Interviewer: The target is a BTB domain-containing protein from Caenorhabditis: MDEIPIGDVCYEDFALLLSTFYPDPVFPNDRTVEKLLEMGRRFLDPFVIKVTEQLYLISNNSLIENEKMLWLADEYGMSKLLEKCVRRINTVEKAKKLKKSKEYKTLSDATKLKVYERLMNFI

The starting design is an 87-residue minibinder: SQEDLFVELMAEEWREFMEERGEPPSEEAVRRFARRARRGVRRGLRRLRRRIAGLSPERQRQAVFAFYLAVAAGFWRSLQRRRAAAQ

Modelled complex:
Amino acid sequence: MDEIPIGDVCYEDFALLLSTFYPDPVFPNDRTVEKLLEMGRRFLDPFVIKVTEQLYLISNNSLIENEKMLWLADEYGMSKLLEKCVRRINTVEKAKKLKKSKEYKTLSDATKLKVYERLMNFI
Amino acid sequence: SQEDLFVELMAEEWREFMEERGEPPSEEAVRRFARRARRGVRRGLRRLRRRIAGLSPERQRQAVFAFYLAVAAGFWRSLQRRRAAAQ
């Protein structure tokens, strides 16, 4: 038996594979990505969260606003995405936009500190 | 590339799994794993791309990402089964 089921399982039964982990599989886009992350957390599948971060959210294919993206990164522990979102805060106007957002209110203290440190580097 | 990044993520996850078992792999073993993973991914993507060629470019990108998600979920499940078997 093949203990690394990369080829045969993944190639031959994509729909079945998704259905064994997620009872209502959704194709990933900006509207469904939060549900995918919630399912990854709910079903204790941190690698799905990491793949979502690296292959979708970090890429230029997503149009999610930086404030929402930063909140997702904080909520789901996506550290590389978090660093990217913080780096994008590179003007006073972007910093003001973030500070006024509802997402900012719920960021962890650690993430708020990273934002403050970012601002101190370019004031 | 997206394929290169995904294979790298799989290889690192496999390395971490082996380290948890007290069996840290050599760099050569990691490269062998990555080569096998890449061959499997490429075969699956070729089959997928034939099925989705009639879709819009955006839907094709979504389908390709869904393929990577399916591979990721299956891979994680296999590691979890191996963890349980070691109990």

How does it sit?

Designer: Mainly on its first and third helices. In helix 1, Phe6 and Leu9 meet the target's Val51, and Glu13 forms a salt bridge with the target's Lys50. Helix 3 lays Phe65, Leu69, Ala72 and Trp76 along a largely hydrophobic surface that includes the target's Pro28, Leu36, Phe47 and Leu55. All the structures and binding effects here are computed, not measured.

Interviewer: What does the mutant F6Y/R36F/W76V do?

Designer: It is a poorer predicted binder. Trp76 had hydrogen-bonded to the backbone of the target's Leu44 and touched Pro46; valine does neither. The Glu13 salt bridge also goes, although Tyr6 reaches the target's Phe47 and Phe36 its Ile6. Losing the large indole may matter, but the mutations aren't separated.

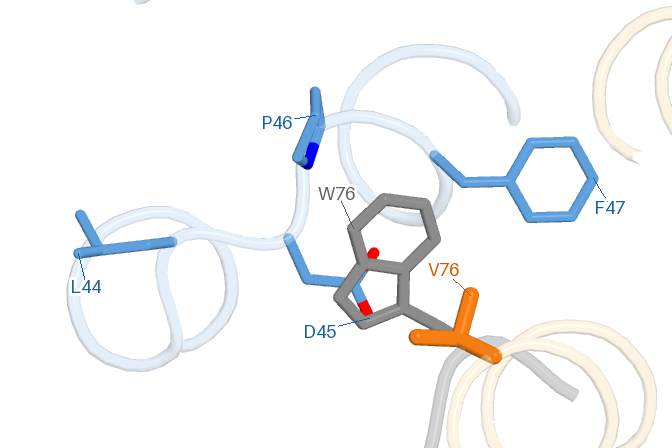
W76V beside target Leu44, Asp45, Pro46 and Phe47, with the old side chain gray, the new one orange and target residues blue. Only one of the repeated predictions is pictured each time, with dashes for its possible hydrogen bonds; a bond that most other predictions lack is treated as absent in the text.

Interviewer: And A70F, in helix 3?

Designer: Predicted binding is about the same. The ring keeps alanine's contacts with the target's Phe14 and Leu17 and trades Leu18 for Asp13. Gains elsewhere seem to be offset by losses, including the binder's contacts with target Phe21.

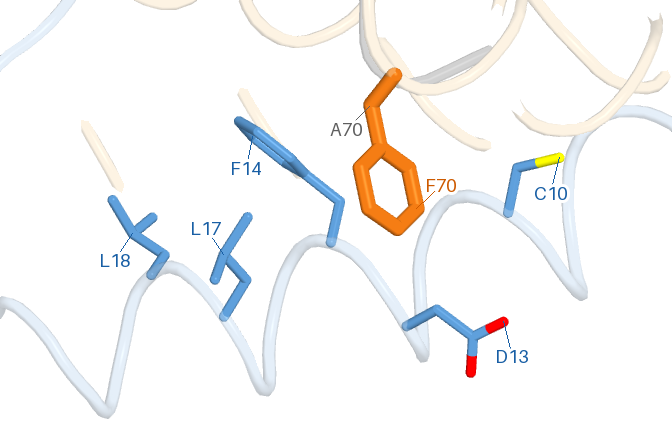
A70F with target Asp13, Phe14, Leu17 and Leu18.

Interviewer: What about V41R/A72L?

Designer: The modelled interface deteriorates sharply, and the binder can't be placed reliably. Ala72 lay against the target's Phe47 and Val51, where leucine may not fit. Val41 only grazed the target, but a charge there could also disturb the binder's fold.

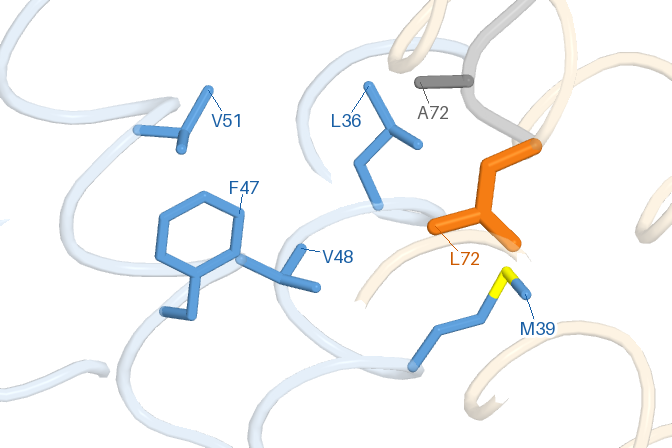
A72L near target Phe47, Val48 and Val51.

Interviewer: How does L5V/L9F/A73P fare?

Designer: Predicted binding is far weaker, with no dependable arrangement. Both leucines had touched the target's helix around Gln54, and Ala73 its Phe21. Reshaping the leucines could spoil that fit, and proline tends to break helices.

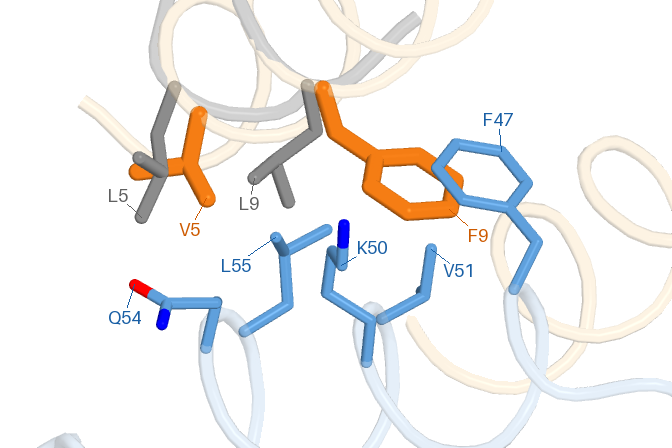
L9F and L5V, laid onto the earlier pose, with target Phe47, Lys50, Val51, Gln54 and Leu55.

Interviewer: And F17L/R82Q?

Designer: This is a better predicted binder and becomes the best design so far. Binder position 17 has no lasting target contact either way, while position 82 swaps a salt bridge with the target's Glu3 for contact with Asp2. Those contacts don't explain the gain.

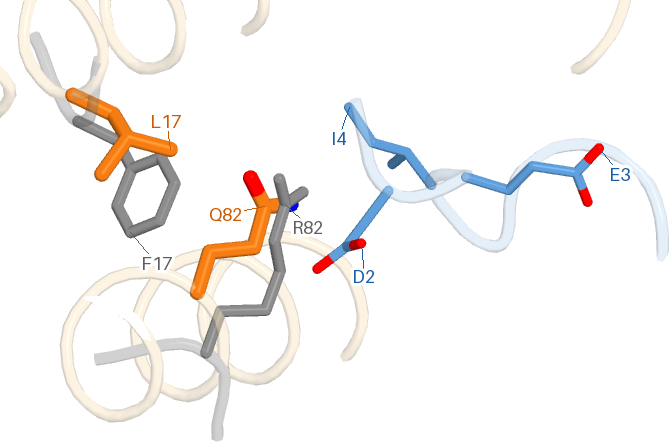
R82Q and F17L, with target Asp2, Glu3 and Ile4.

Interviewer: With those carried forward, what does G44F/R47T do in helix 2?

Designer: The modelled interaction is essentially unchanged. Both original residues only brushed the target. Phe44 now meets its Ile6 and Gly7, while Thr47 makes no persistent contact and the binder's Met10 loses Ile6. Added bulk at this edge seems to bring little.

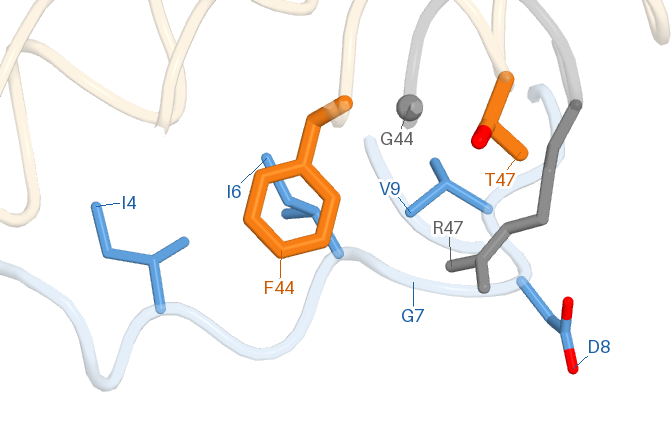
G44F and R47T near target Ile6, Gly7, Asp8 and Val9.

Interviewer: What happens with L69W/A70G/V71A?

Designer: The modelled interface improves, making this the best design so far. Leu69 touched the target's Pro28 and Leu36. In a shifted pose, Trp69 reaches Leu36, Met39 and Val48 and hydrogen-bonds to Thr52. An indole suits such a site, offering a broad nonpolar face and an NH donor. Gly70 and Ala71 largely withdraw from the target and may allow the shift, so the credit belongs to the set.

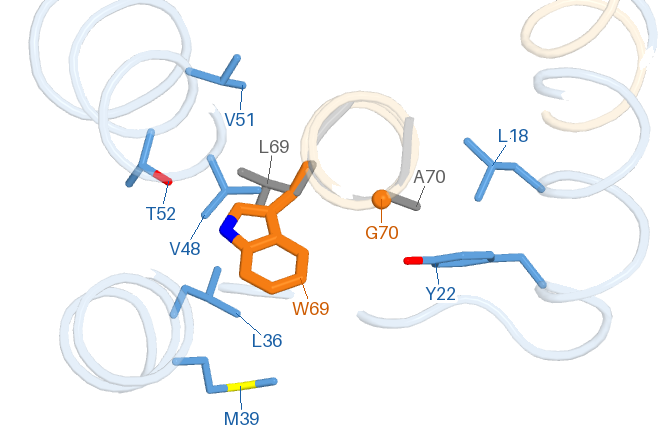
L69W and A70G, with the old binder laid onto the new pose, among target Leu18, Tyr22, Leu36, Met39, Val48 and Thr52.

Interviewer: From there, what about A63M/W69L/G70I?

Designer: It is predicted to bind more weakly. Leu69 regains the target's Pro28 but gives up Met39, Val48 and the Thr52 hydrogen bond, and the pose moves. Ile70 now rests on target Phe14, Leu17 and Leu18, and Met63 keeps alanine's contact with Phe27. Apparently neither makes up for the tryptophan.

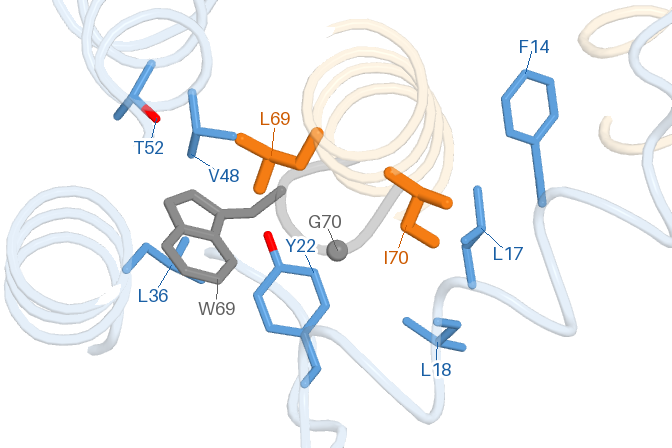
W69L and G70I with target Phe14, Leu17, Leu18, Leu36, Val48 and Thr52.

Interviewer: And W14S/V41E/A73V?

Designer: The modelled interaction gets much weaker, leaving no trustworthy pose. Trp14 had touched the target's Ile6, whereas Val41 and Ala73 had little or no contact. Removing a large ring and adding a charge might unsettle the binder's own core.

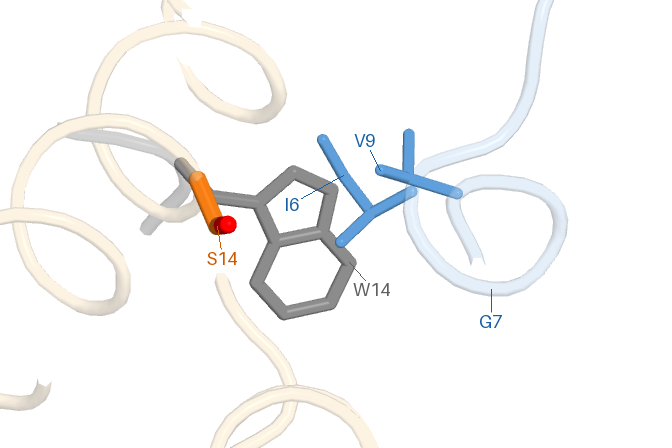
W14S near target Ile6, Gly7 and Val9.

Interviewer: What does F67Y do alone?

Designer: It is predicted to bind more tightly and is now the best design so far. Phe67 touched the target's Leu18; tyrosine has no steady partner on the target, and the binder shifts. The hydroxyl may favor a more exposed position, but the contacts leave the gain unexplained.

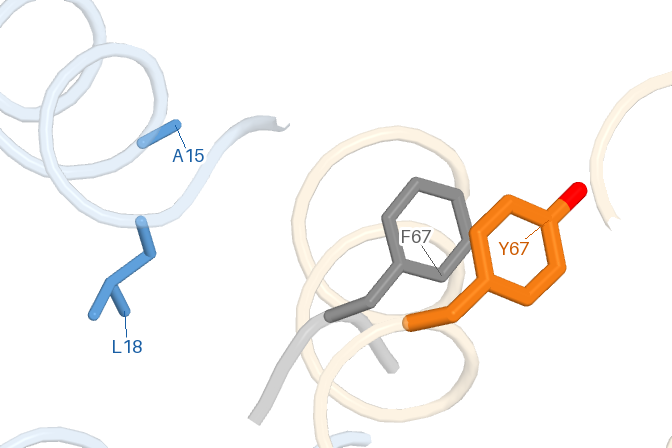
F67Y with target Ala15 and Leu18.

Interviewer: Keeping that tyrosine, how about E13L/Y68A?

Designer: It is a much poorer predicted binder, with no reliable placement. Leucine can't reproduce Glu13's salt bridge to the target's Lys50, and alanine lacks the ring that Tyr68 set against the target's Leu55. Either loss could be responsible.

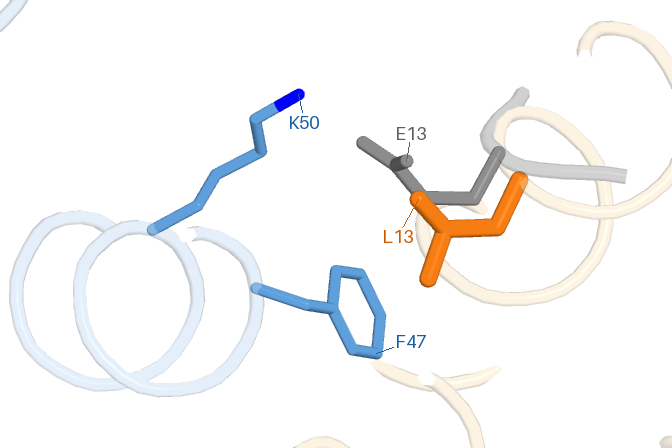
E13L, laid onto the earlier pose, beside target Phe47 and Lys50.

Interviewer: And R59D?

Designer: Predicted binding is weaker. Arg59, in helix 3, lay against the target's Phe27, and aspartate loses that contact. Arginine's long chain and flat, positive tip plausibly suit an aromatic ring better than a short acid does.

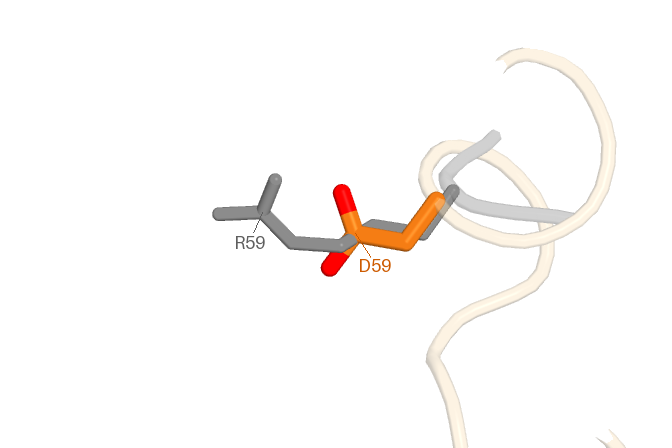
R59D, with the old binder laid onto the new pose and no target residue close enough to draw.

Interviewer: What about L9R?

Designer: The modelled interface deteriorates greatly, and no convincing pose remains. Leu9 sat among the target's Phe47, Lys50 and Gln54. Arginine brings extra length and a positive charge beside that lysine, probably spoiling a close nonpolar fit.

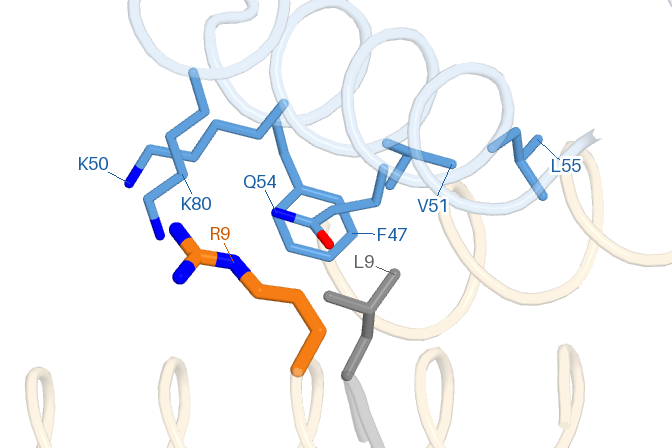
L9R with target Phe47, Lys50, Val51 and Gln54.

Interviewer: How does W69L/A71V turn out?

Designer: It is predicted to bind far more weakly. Leu69 meets the target's Phe14, Pro28 and Leu36 but again lacks Met39, Val48 and the Thr52 bond. The pose shifts, and the binder's Gln2 loses its hydrogen bond to target Leu55. Position 71 has no stable contact either way, which points toward the tryptophan without isolating it.

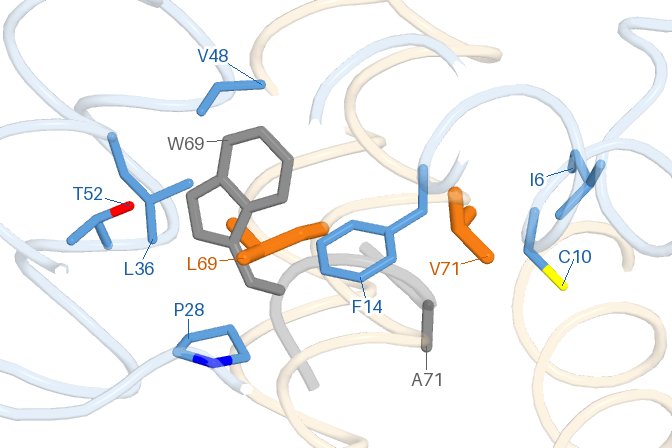
W69L and A71V with target Phe14, Pro28, Leu36, Val48 and Thr52.

Interviewer: And F65V?

Designer: Predicted binding is much weaker. Phe65 spanned the target's Pro28, Leu36, Thr52, Leu55 and Tyr56; valine keeps only Pro28, and the binder moves. The ring appears to fill a hollow that a short, branched side chain cannot.

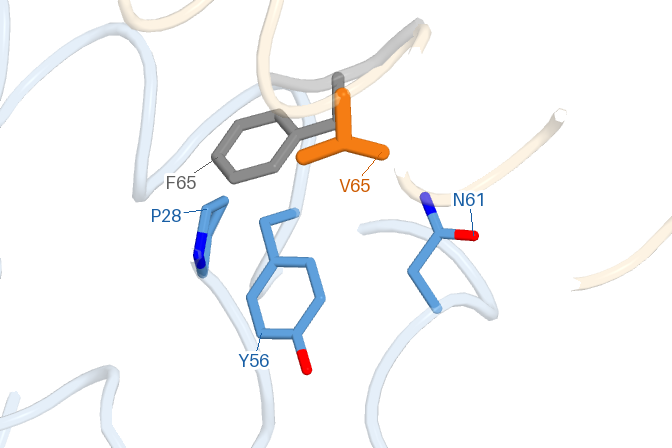
F65V, with the old binder laid onto the new pose, near target Pro28, Tyr56 and Asn61.

Interviewer: What does Q2A/I52L/A63G do?

Designer: The modelled interaction gets weaker. Ala2 can't make Gln2's hydrogen bond to the backbone of the target's Leu55. Leu52 loses isoleucine's contact with target Pro25, and Gly63 only skims the Phe27 that alanine touched. These small losses may add up.

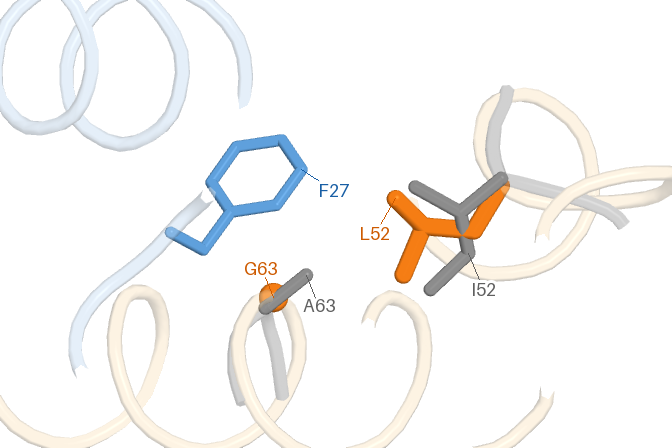
A63G and I52L, with the old binder laid onto the new pose, beside target Phe27.

Interviewer: Which design is best overall?

Designer: The one carrying F17L/F67Y/L69W/A70G/V71A/R82Q. It is a far better predicted binder than the start, with a confidently modelled interface: SQEDLFVELMAEEWRELMEERGEPPSEEAVRRFARRARRGVRRGLRRLRRRIAGLSPERQRQAVFAYYWGAAAGFWRSLQRQRAAAQ

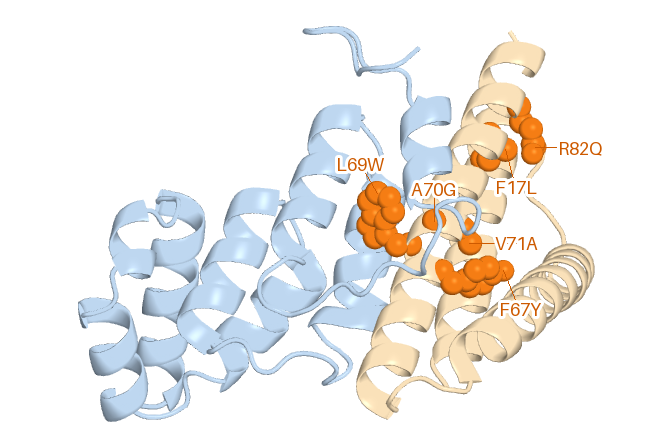
The whole final complex, with the target pale blue, the binder pale orange and side chains that differ from the start as orange spheres.

Interviewer: So what does this target want?

Designer: The predictions favor large aromatics on helix 3: Phe65 between the target's Pro28 and Tyr56, and Trp69 reaching its Met39, Val48 and Thr52. Binder Tyr68 and Trp76 flank them, with a small Ala72 facing target Phe47 and Val51, though these were only changed alongside other mutations. On helix 1, they favor nonpolar Leu9, an acid at 13 for the target's Lys50, and probably Gln2 for its Leu55 backbone. Arg59 suits the target's Phe27, and tyrosine is preferred to phenylalanine at binder position 67.

They argue against shrinking Phe65, putting arginine at 9 or aspartate at 59 and, less certainly, losing Trp69, enlarging Ala72 or placing proline in helix 3. Extra bulk at binder positions 44 and 70 brings no predicted benefit in these mutants.